Scientist: The target is the C-type lectin lectoxin-Thr1, from Ostreidae.

Target sequence: MGSYLFPTLLIIIVSLKQSAGRCGHGRVEYGGKCYWFVKEPKTFFDALMVAYRARCQLLELQNKKEQWWLDLYLRLQGMNSVWLGFTDIQKEGHWIALSNRTKMTYSSWKRGEPNNAGGKEHCAVYTTEALGWIDYNCTGKLQFVCKY

Starting binder: WTRRERLKMESADLFAELLELMAKNPDASMEYPRKFLDIMFKFQEYQRDPNPKLSDLEELIKEIRELIKKLQ

Modelled complex:
């Protein structure tokens, strides 16, 4: 009698989490904000253009709680590395947030990063492998997260 | 509509054209990354501003047209 309700309800709950009503289809709610996890790899600027058209922002991690949630959810989605909305393209070593051109208030660089390997790494990436941030060539193709 | 409103609309149309050009040519975004970011930041600032200077809008429009020409 009750056992059929539990498996069905769990499947519905998982489906509703992936398609959260407040955030719309394909978005996930966390901390009162909505996140679109985009699995198609794009260059940094292509990801930025997708975000512009979708009227969301390339994810700018704000604190450790958001980062831990991001890490968990990336793993659940089968994702590993995602672009962050931070860059030093304008001036090497001076990392800024794309949303407001200001210096970052939170960062979680992997030890030894950013290292600008090869002199061409000007875009920030979160990677589950490092549990932190690396700088990366902006022409690489990576998945990304867009925040509403 | 005012001249300011027309220039804001024109800058938005041109910025959309720039994005379409870059989408068709994926490597184009990396030819002038600093110039593109400069344009993007100005565009965002002027769109948020209820009263941007007309000269700033005109210069932004010129900068967008120049970048489009370089990428074609």
């Amino acid at each position: 009698m009750g056992s059929y309700l539990f498996p069905t309800l769990l499947i519905i709950i998982v489906s509703l989490k992936q398609s959260a009503g407040r955030c719309g289809h394909g978005r996930v709610e966390y901390g009162g904000k909505c996140y679109w996890f985009v699995k198609e790899p794009k260059t940094f600027f292509d990801a930025l253009m997708v975000a512009y058209r979708a009227r969301c922002q390339l994810l700018e991690l704000q604190n450790k709680k958001e980062q831990w949630w991001l890490d968990l959810y990336l793993r659940l989605q089968g994702m590993n590395s995602v672009w962050l909305g931070f860059t030093d393209i304008q001036k090497e070593g001076h990392w800024i947030a794309l949303s407001n051109r200001t210096k970052m208030t939170y960062s979680s660089w992997k030890r030894g990063e950013p290292n600008n390997a090869g002199g061409k790494e000007h875009c920030a990436v979160y990677t589950t492998e490092a549990l932190g941030w690396i700088d990366y060539n902006c022409t690489g193709k990576l998945q990304f997260v867009c925040k509403y | 509509w005012t001249r300011r409103e027309r220039l804001k609309m024109e800058s938005a149309d041109l910025f959309a054209e720039l994005l379409e050009l870059m989408a068709k040519n994926p490597d184009a975004s990396m030819e002038y990354p600093r110039k593109f970011l400069d344009i993007m930041f100005k565009f965002q600032e002027y769109q948020r501003d209820p009263n941007p200077k007309l000269s700033d809008l005109e210069e932004l429009i010129k900068e967008i047209r120049e970048l489009i020409k370089k990428l074609q």

Colleague: All structures and binding changes here are computed predictions, not laboratory measurements.

Scientist: Is binding worse or better with R34I and F41Q, in the binder's second helix?

Colleague: It is predicted to be worse. Neither this mutant nor the starting binder has a reliable pose, so contacts cannot say why. The start remains our template, the best design so far.

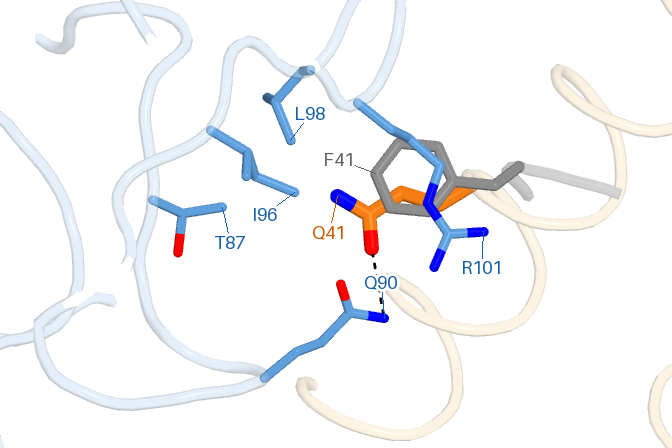
F41Q near target Gln90, Ile96 and Leu98, with the old side chain gray, the new one orange and target residues blue. Only one of the repeated predictions is pictured each time, with dashes for its possible hydrogen bonds; only those that persist from model to model count as bonds in the text.

Scientist: How should R34K alone rank against the template?

Colleague: About level, by prediction. It preserves the positive charge, and the binder's placement stays uncertain. The template keeps Arg34.

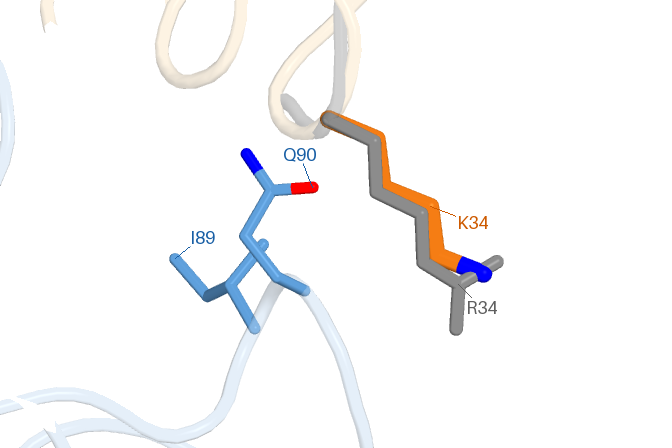
R34K beside target Ile89 and Gln90.

Scientist: Is L19T with A23F and L37Y an upgrade?

Colleague: No, a predicted downgrade. These mutations span the first and second helices, but without a dependable pose there is no structural explanation.

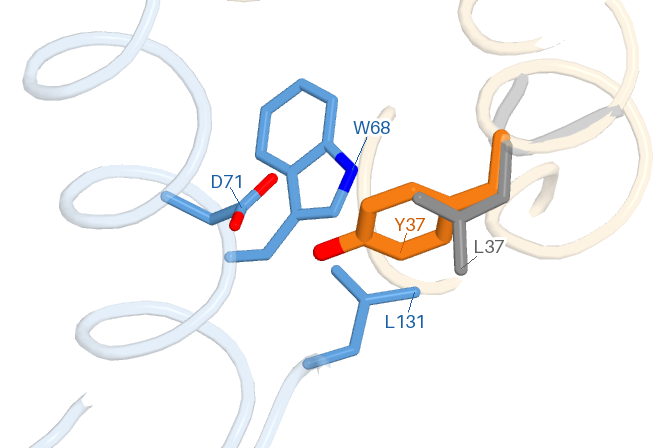
L37Y with target Trp68, Asp71 and Leu131, the binders superimposed.

Scientist: Is binding worse or better with M30E?

Colleague: Far better in the prediction, and this becomes the template. The binder now has a credible pose, with Glu30 in its second helix hydrogen-bonding to target His122. A carboxylate is a much better hydrogen-bond acceptor than methionine's sulfur, which may help settle the placement.

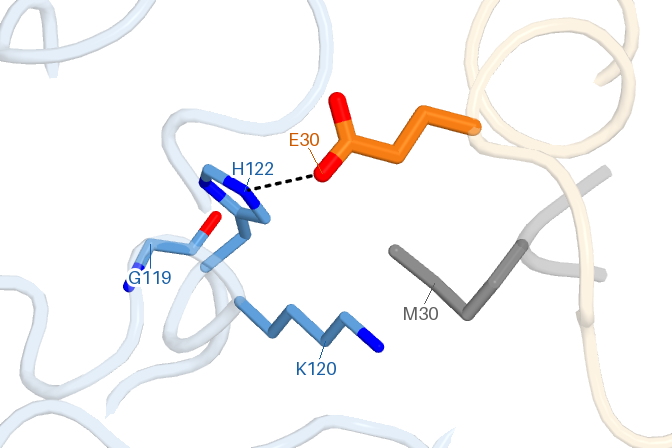
M30E with target Gly119, Lys120 and His122, the binders superimposed.

Scientist: Where does the P33F, L37S and F41E mutant rank?

Colleague: Far below the template in predicted binding, with no reliable pose. In the template, Pro33 rests on target Phe45 and Ile89, Leu37 on target Ile89 and Gln90, and Phe41 on target Gln90, Ile96, Leu98 and Arg101. Serine and glutamate probably suit this largely hydrophobic surface poorly, though no mutation is isolated.

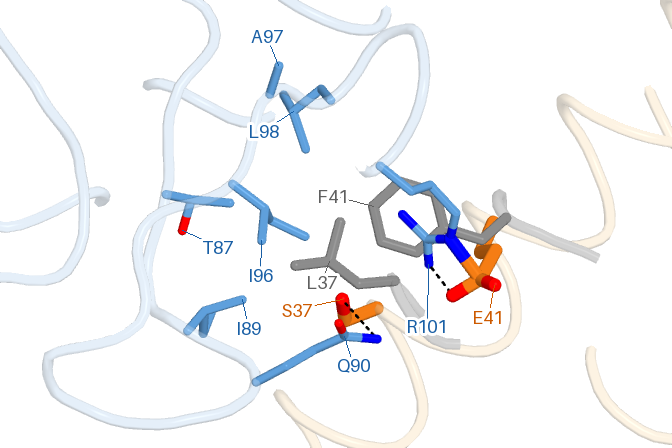
F41E and L37S near target Ile89, Gln90, Ile96 and Leu98.

Scientist: Is E20D an upgrade?

Colleague: No, a large predicted downgrade. Glu20, in the binder's first helix, lies against target Met49 and forms a salt bridge with target Arg53. Aspartate, one methylene shorter, keeps the bridge but loses the packing. Nearby contacts shift too: binder Leu19 leaves target Leu48, binder Ala23 leaves target Asp46, and binder Met22 moves from target Phe45 to Met49. Charge alone seems insufficient here.

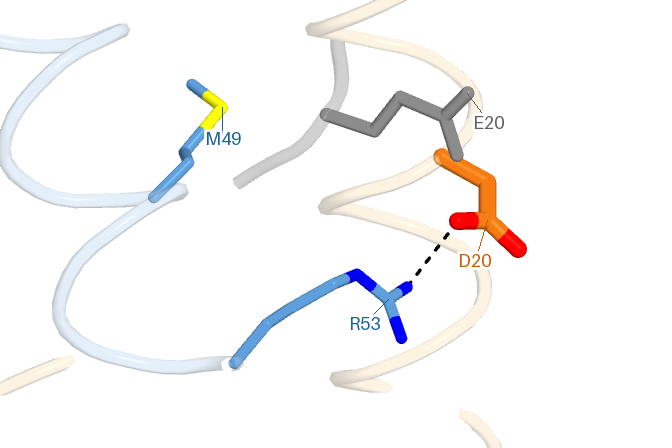
E20D beside target Met49 and Arg53.

Scientist: Is binding worse or better with P33K, D38S and F43M?

Colleague: Neither; predicted binding is about unchanged, and the template stays. Binder Lys33 keeps target Phe45 but loses Ile89. Binder Ser38 only grazes target Gln90, where aspartate made a hydrogen bond, and binder Met43 gives up phenylalanine's contact with target Tyr52. A new backbone hydrogen bond between binder Arg34 and target Gln90 may compensate.

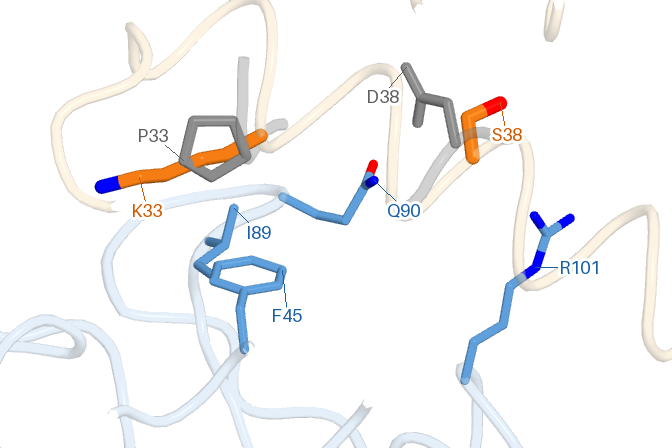
P33K and D38S near target Phe45, Ile89 and Gln90.

Scientist: How should F41Y rank?

Colleague: Level with the template in the predictions, so Phe41 stays. Tyrosine keeps the ring's contacts, reaches target Asn100 and hydrogen-bonds to the backbone of target Ala97. That bond may only repay the cost of taking the hydroxyl out of water.

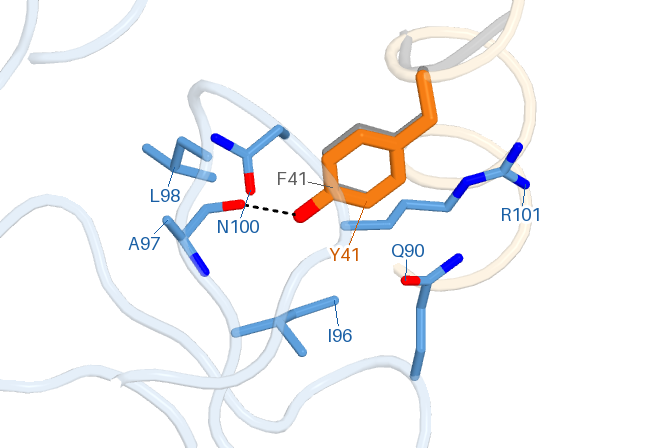
F41Y among target Ile96, Ala97, Leu98 and Asn100.

Scientist: Is Q44L an upgrade?

Colleague: No, a predicted downgrade. Gln44, in the binder's second helix, hydrogen-bonds to the backbone of target Leu98. Leucine's side chain cannot, and merely brushes target Tyr52 and Leu98. The first helix also trades contacts: binder Ser11 gains a hydrogen bond to target Tyr52, while binder Leu19 and Glu20 lose packing. The amide may help hold the binder in register.

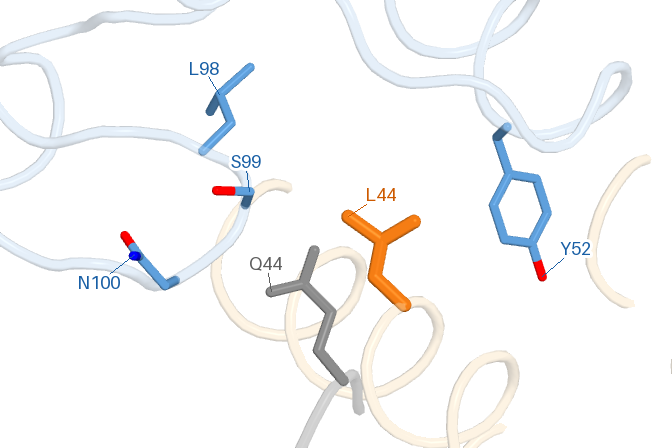
Q44L near target Tyr52, Leu98 and Ser99.

Scientist: Is binding worse or better with A12M, E30K and F41W?

Colleague: Worse, as modelled. Binder Met12 loses alanine's faint touch on target Tyr52, and binder Lys30 rests on target Thr139 without glutamate's bond to target His122. Binder Trp41 occupies much the same patch as phenylalanine, hydrogen-bonding to the backbone of target Leu98. Some first-helix packing also disappears, so the cause could be shared.

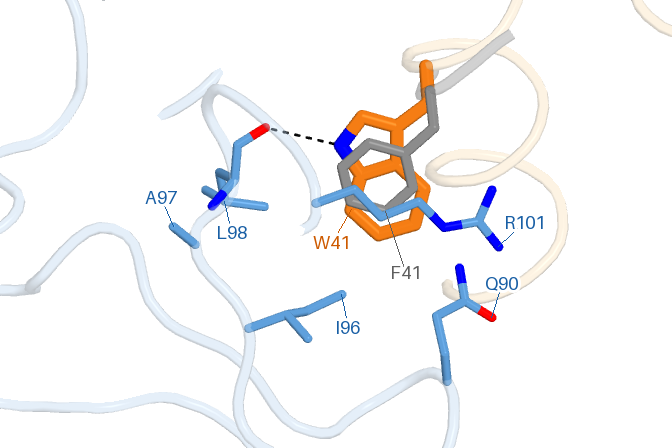
F41W among target Gln90, Ile96, Leu98 and Arg101.

Scientist: Where does E20T with R34Q and F36Y rank?

Colleague: Far below the template in predicted binding, and the pose becomes uncertain. Threonine cannot reproduce binder Glu20's salt bridge. The template's Arg34 packs against target Ile89 and Gln90 and bonds to the former's backbone, while its Phe36 meets target Phe45 and Leu48, where a hydroxyl may be unwelcome. Any of these changes could contribute.

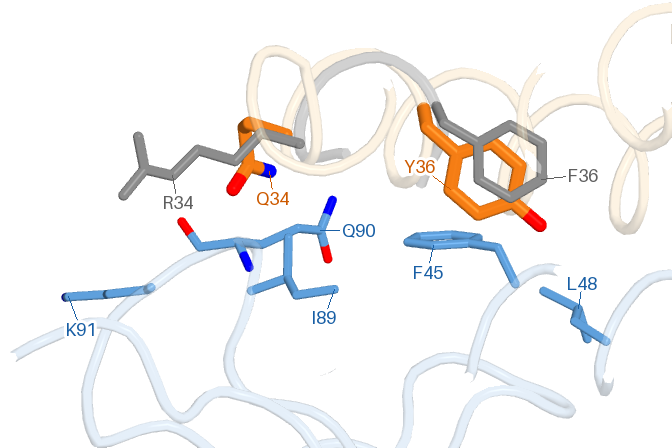
F36Y and R34Q with target Phe45, Leu48, Ile89 and Gln90, the binders superimposed.

Scientist: Is A12K with F15W and F41I an upgrade?

Colleague: No, a large predicted downgrade, without a trustworthy pose. Binder Ala12 and Phe15 both sit by target Tyr52, so larger residues might crowd it. Isoleucine also replaces binder Phe41's flat ring with a branched chain. These effects cannot be separated.

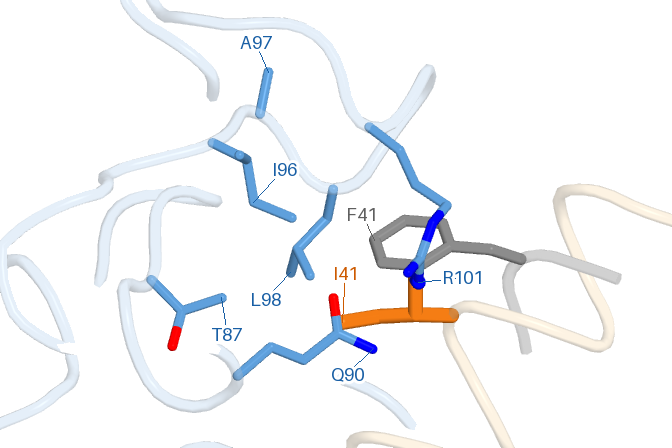
F41I near target Gln90, Ile96, Leu98 and Arg101.

Scientist: Is binding worse or better with L19M and F43D?

Colleague: It is predicted to be worse. Binder Met19 keeps leucine's contacts with target Leu48, Met49 and Tyr52, while binder Asp43 loses the ring's contact with that tyrosine. The mutant containing F43M lost it too and stayed level, so aspartate's charge, its low helix propensity or the fit of Met19 are likelier causes.

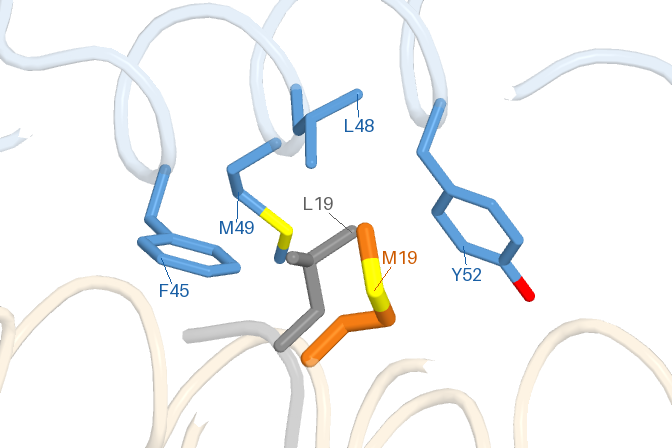
L19M beside target Leu48, Met49 and Tyr52.

Scientist: How should A23Q with D27E and L37N rank?

Colleague: Far below the template, by prediction, with no settled placement. Binder Ala23 fits against target Asp46 and Met49, where glutamine may lack room, and binder Asn37 puts a polar group where leucine covered target Ile89. Binder Asp27 hardly reaches target Thr139, making its mutation a weaker suspect.

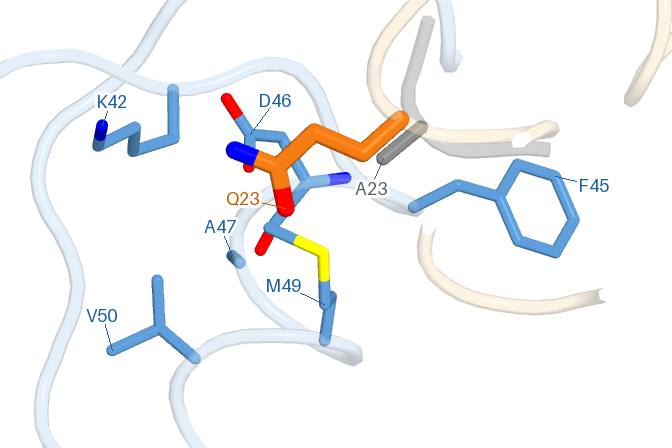
A23Q with target Phe45, Asp46 and Met49, the binders superimposed.

Scientist: Is R34K with L37M and M40F an upgrade?

Colleague: Yes, a predicted upgrade, and the new template. Binder Lys34 and Met37 still cover target Ile89 and Gln90, although arginine's hydrogen bond is gone, and binder Phe40 takes methionine's place against target Leu98. Binder Ser29 and Glu30 gain packing while Pro33 and Phe36 lose some. A flexible methionine and a broad ring may fit these target loops better, but neither can be credited alone.

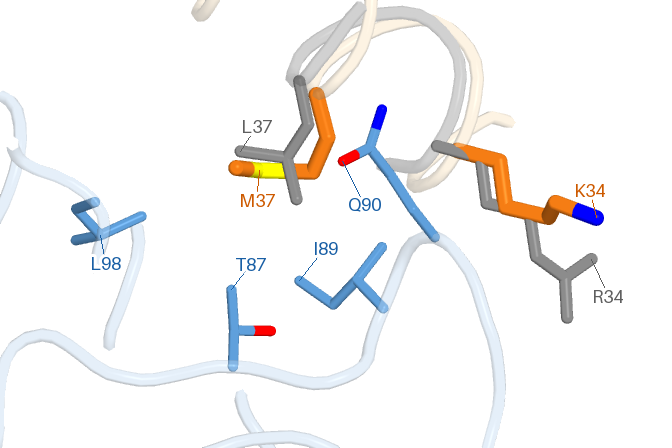
L37M and R34K near target Ile89, Gln90 and Leu98.

Scientist: Is binding worse or better with D27K, E31K and K35E?

Colleague: Better, as computed, and all three join the template. None of these second-helix positions holds a steady target contact before or after, so contacts don't explain the gain. The redistributed charge might affect the helix or longer-range electrostatics.

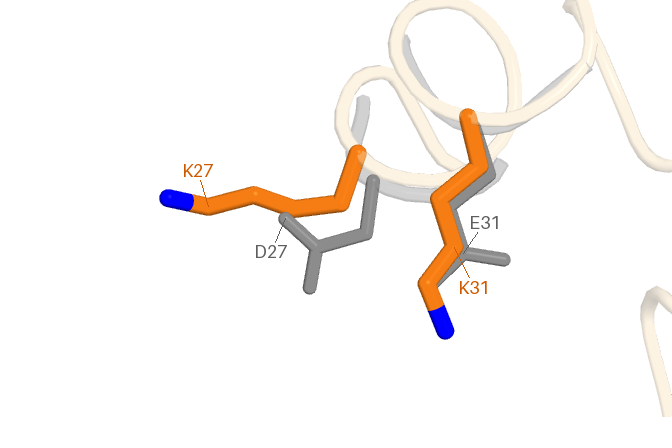
D27K and E31K, with no target residue close enough to draw.

Scientist: Where does R6I with L18A rank?

Colleague: Above the template in predicted binding, so both are kept. Neither first-helix position engages the target before or after. Elsewhere, binder Glu30 gains a hydrogen bond to target Thr139, binder Met37 reaches target Phe45, and binder Phe40 reaches target Leu48. The effect is probably indirect, perhaps through how the helices sit together.

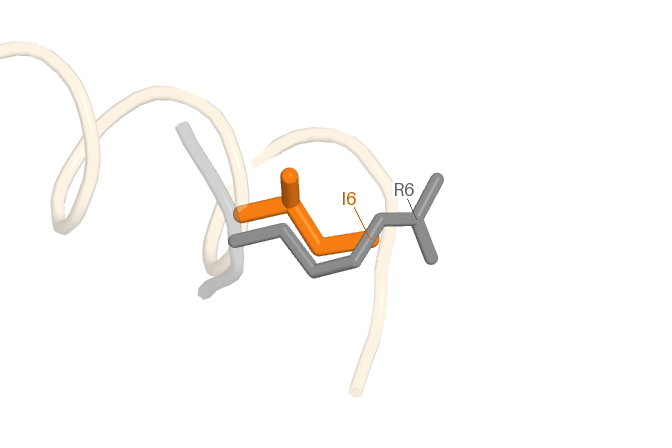
R6I, with no target residue close enough to draw.

Scientist: Which design is best overall?

Colleague: That one, carrying R6I, L18A, D27K, M30E, E31K, R34K, K35E, L37M and M40F. Its predicted binding is far better than the start's, and its interface is modelled with confidence.

Final sequence: WTRREILKMESADLFAEALELMAKNPKASEKYPKEFMDIFFKFQEYQRDPNPKLSDLEELIKEIRELIKKLQ

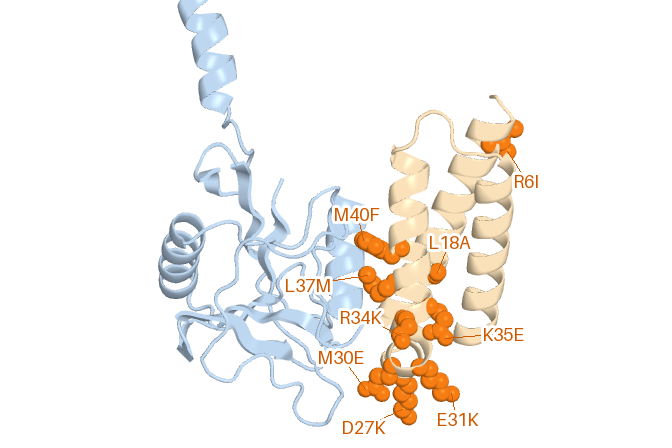
The final complex, with the target pale blue, the binder pale orange and side chains that differ from the start as orange spheres.

Scientist: What does this target want from a binder?

Colleague: The predictions favor a hydrophobic face spanning two regions. The target's helical patch of Phe45, Leu48, Met49 and Tyr52 takes binder Phe15, Leu19, Met22, Phe36 and the small Ala23. The target's loops around Ile89, Gln90, Ile96 and Leu98 take binder Met37, Phe40 and Phe41, with tyrosine about as good at 41.

They also favor particular polar side chains on the binder. Glutamate at 30, which bonds to target His122 or Thr139, gives the clearest single gain. Glutamate at 20 reaches both target Met49 and Arg53, and glutamine at 44 bonds to the target's loop backbone. Binder positions 33, 38 and 43 tolerate some change, and positions outside the interface can help.

The predictions argue against shortening binder Glu20 or replacing the amide of Gln44 with a hydrophobic group. Less certainly, because those mutations come in groups, they disfavor small polar residues at 37, nonaromatic residues at 41 and extra bulk at 12 or 23.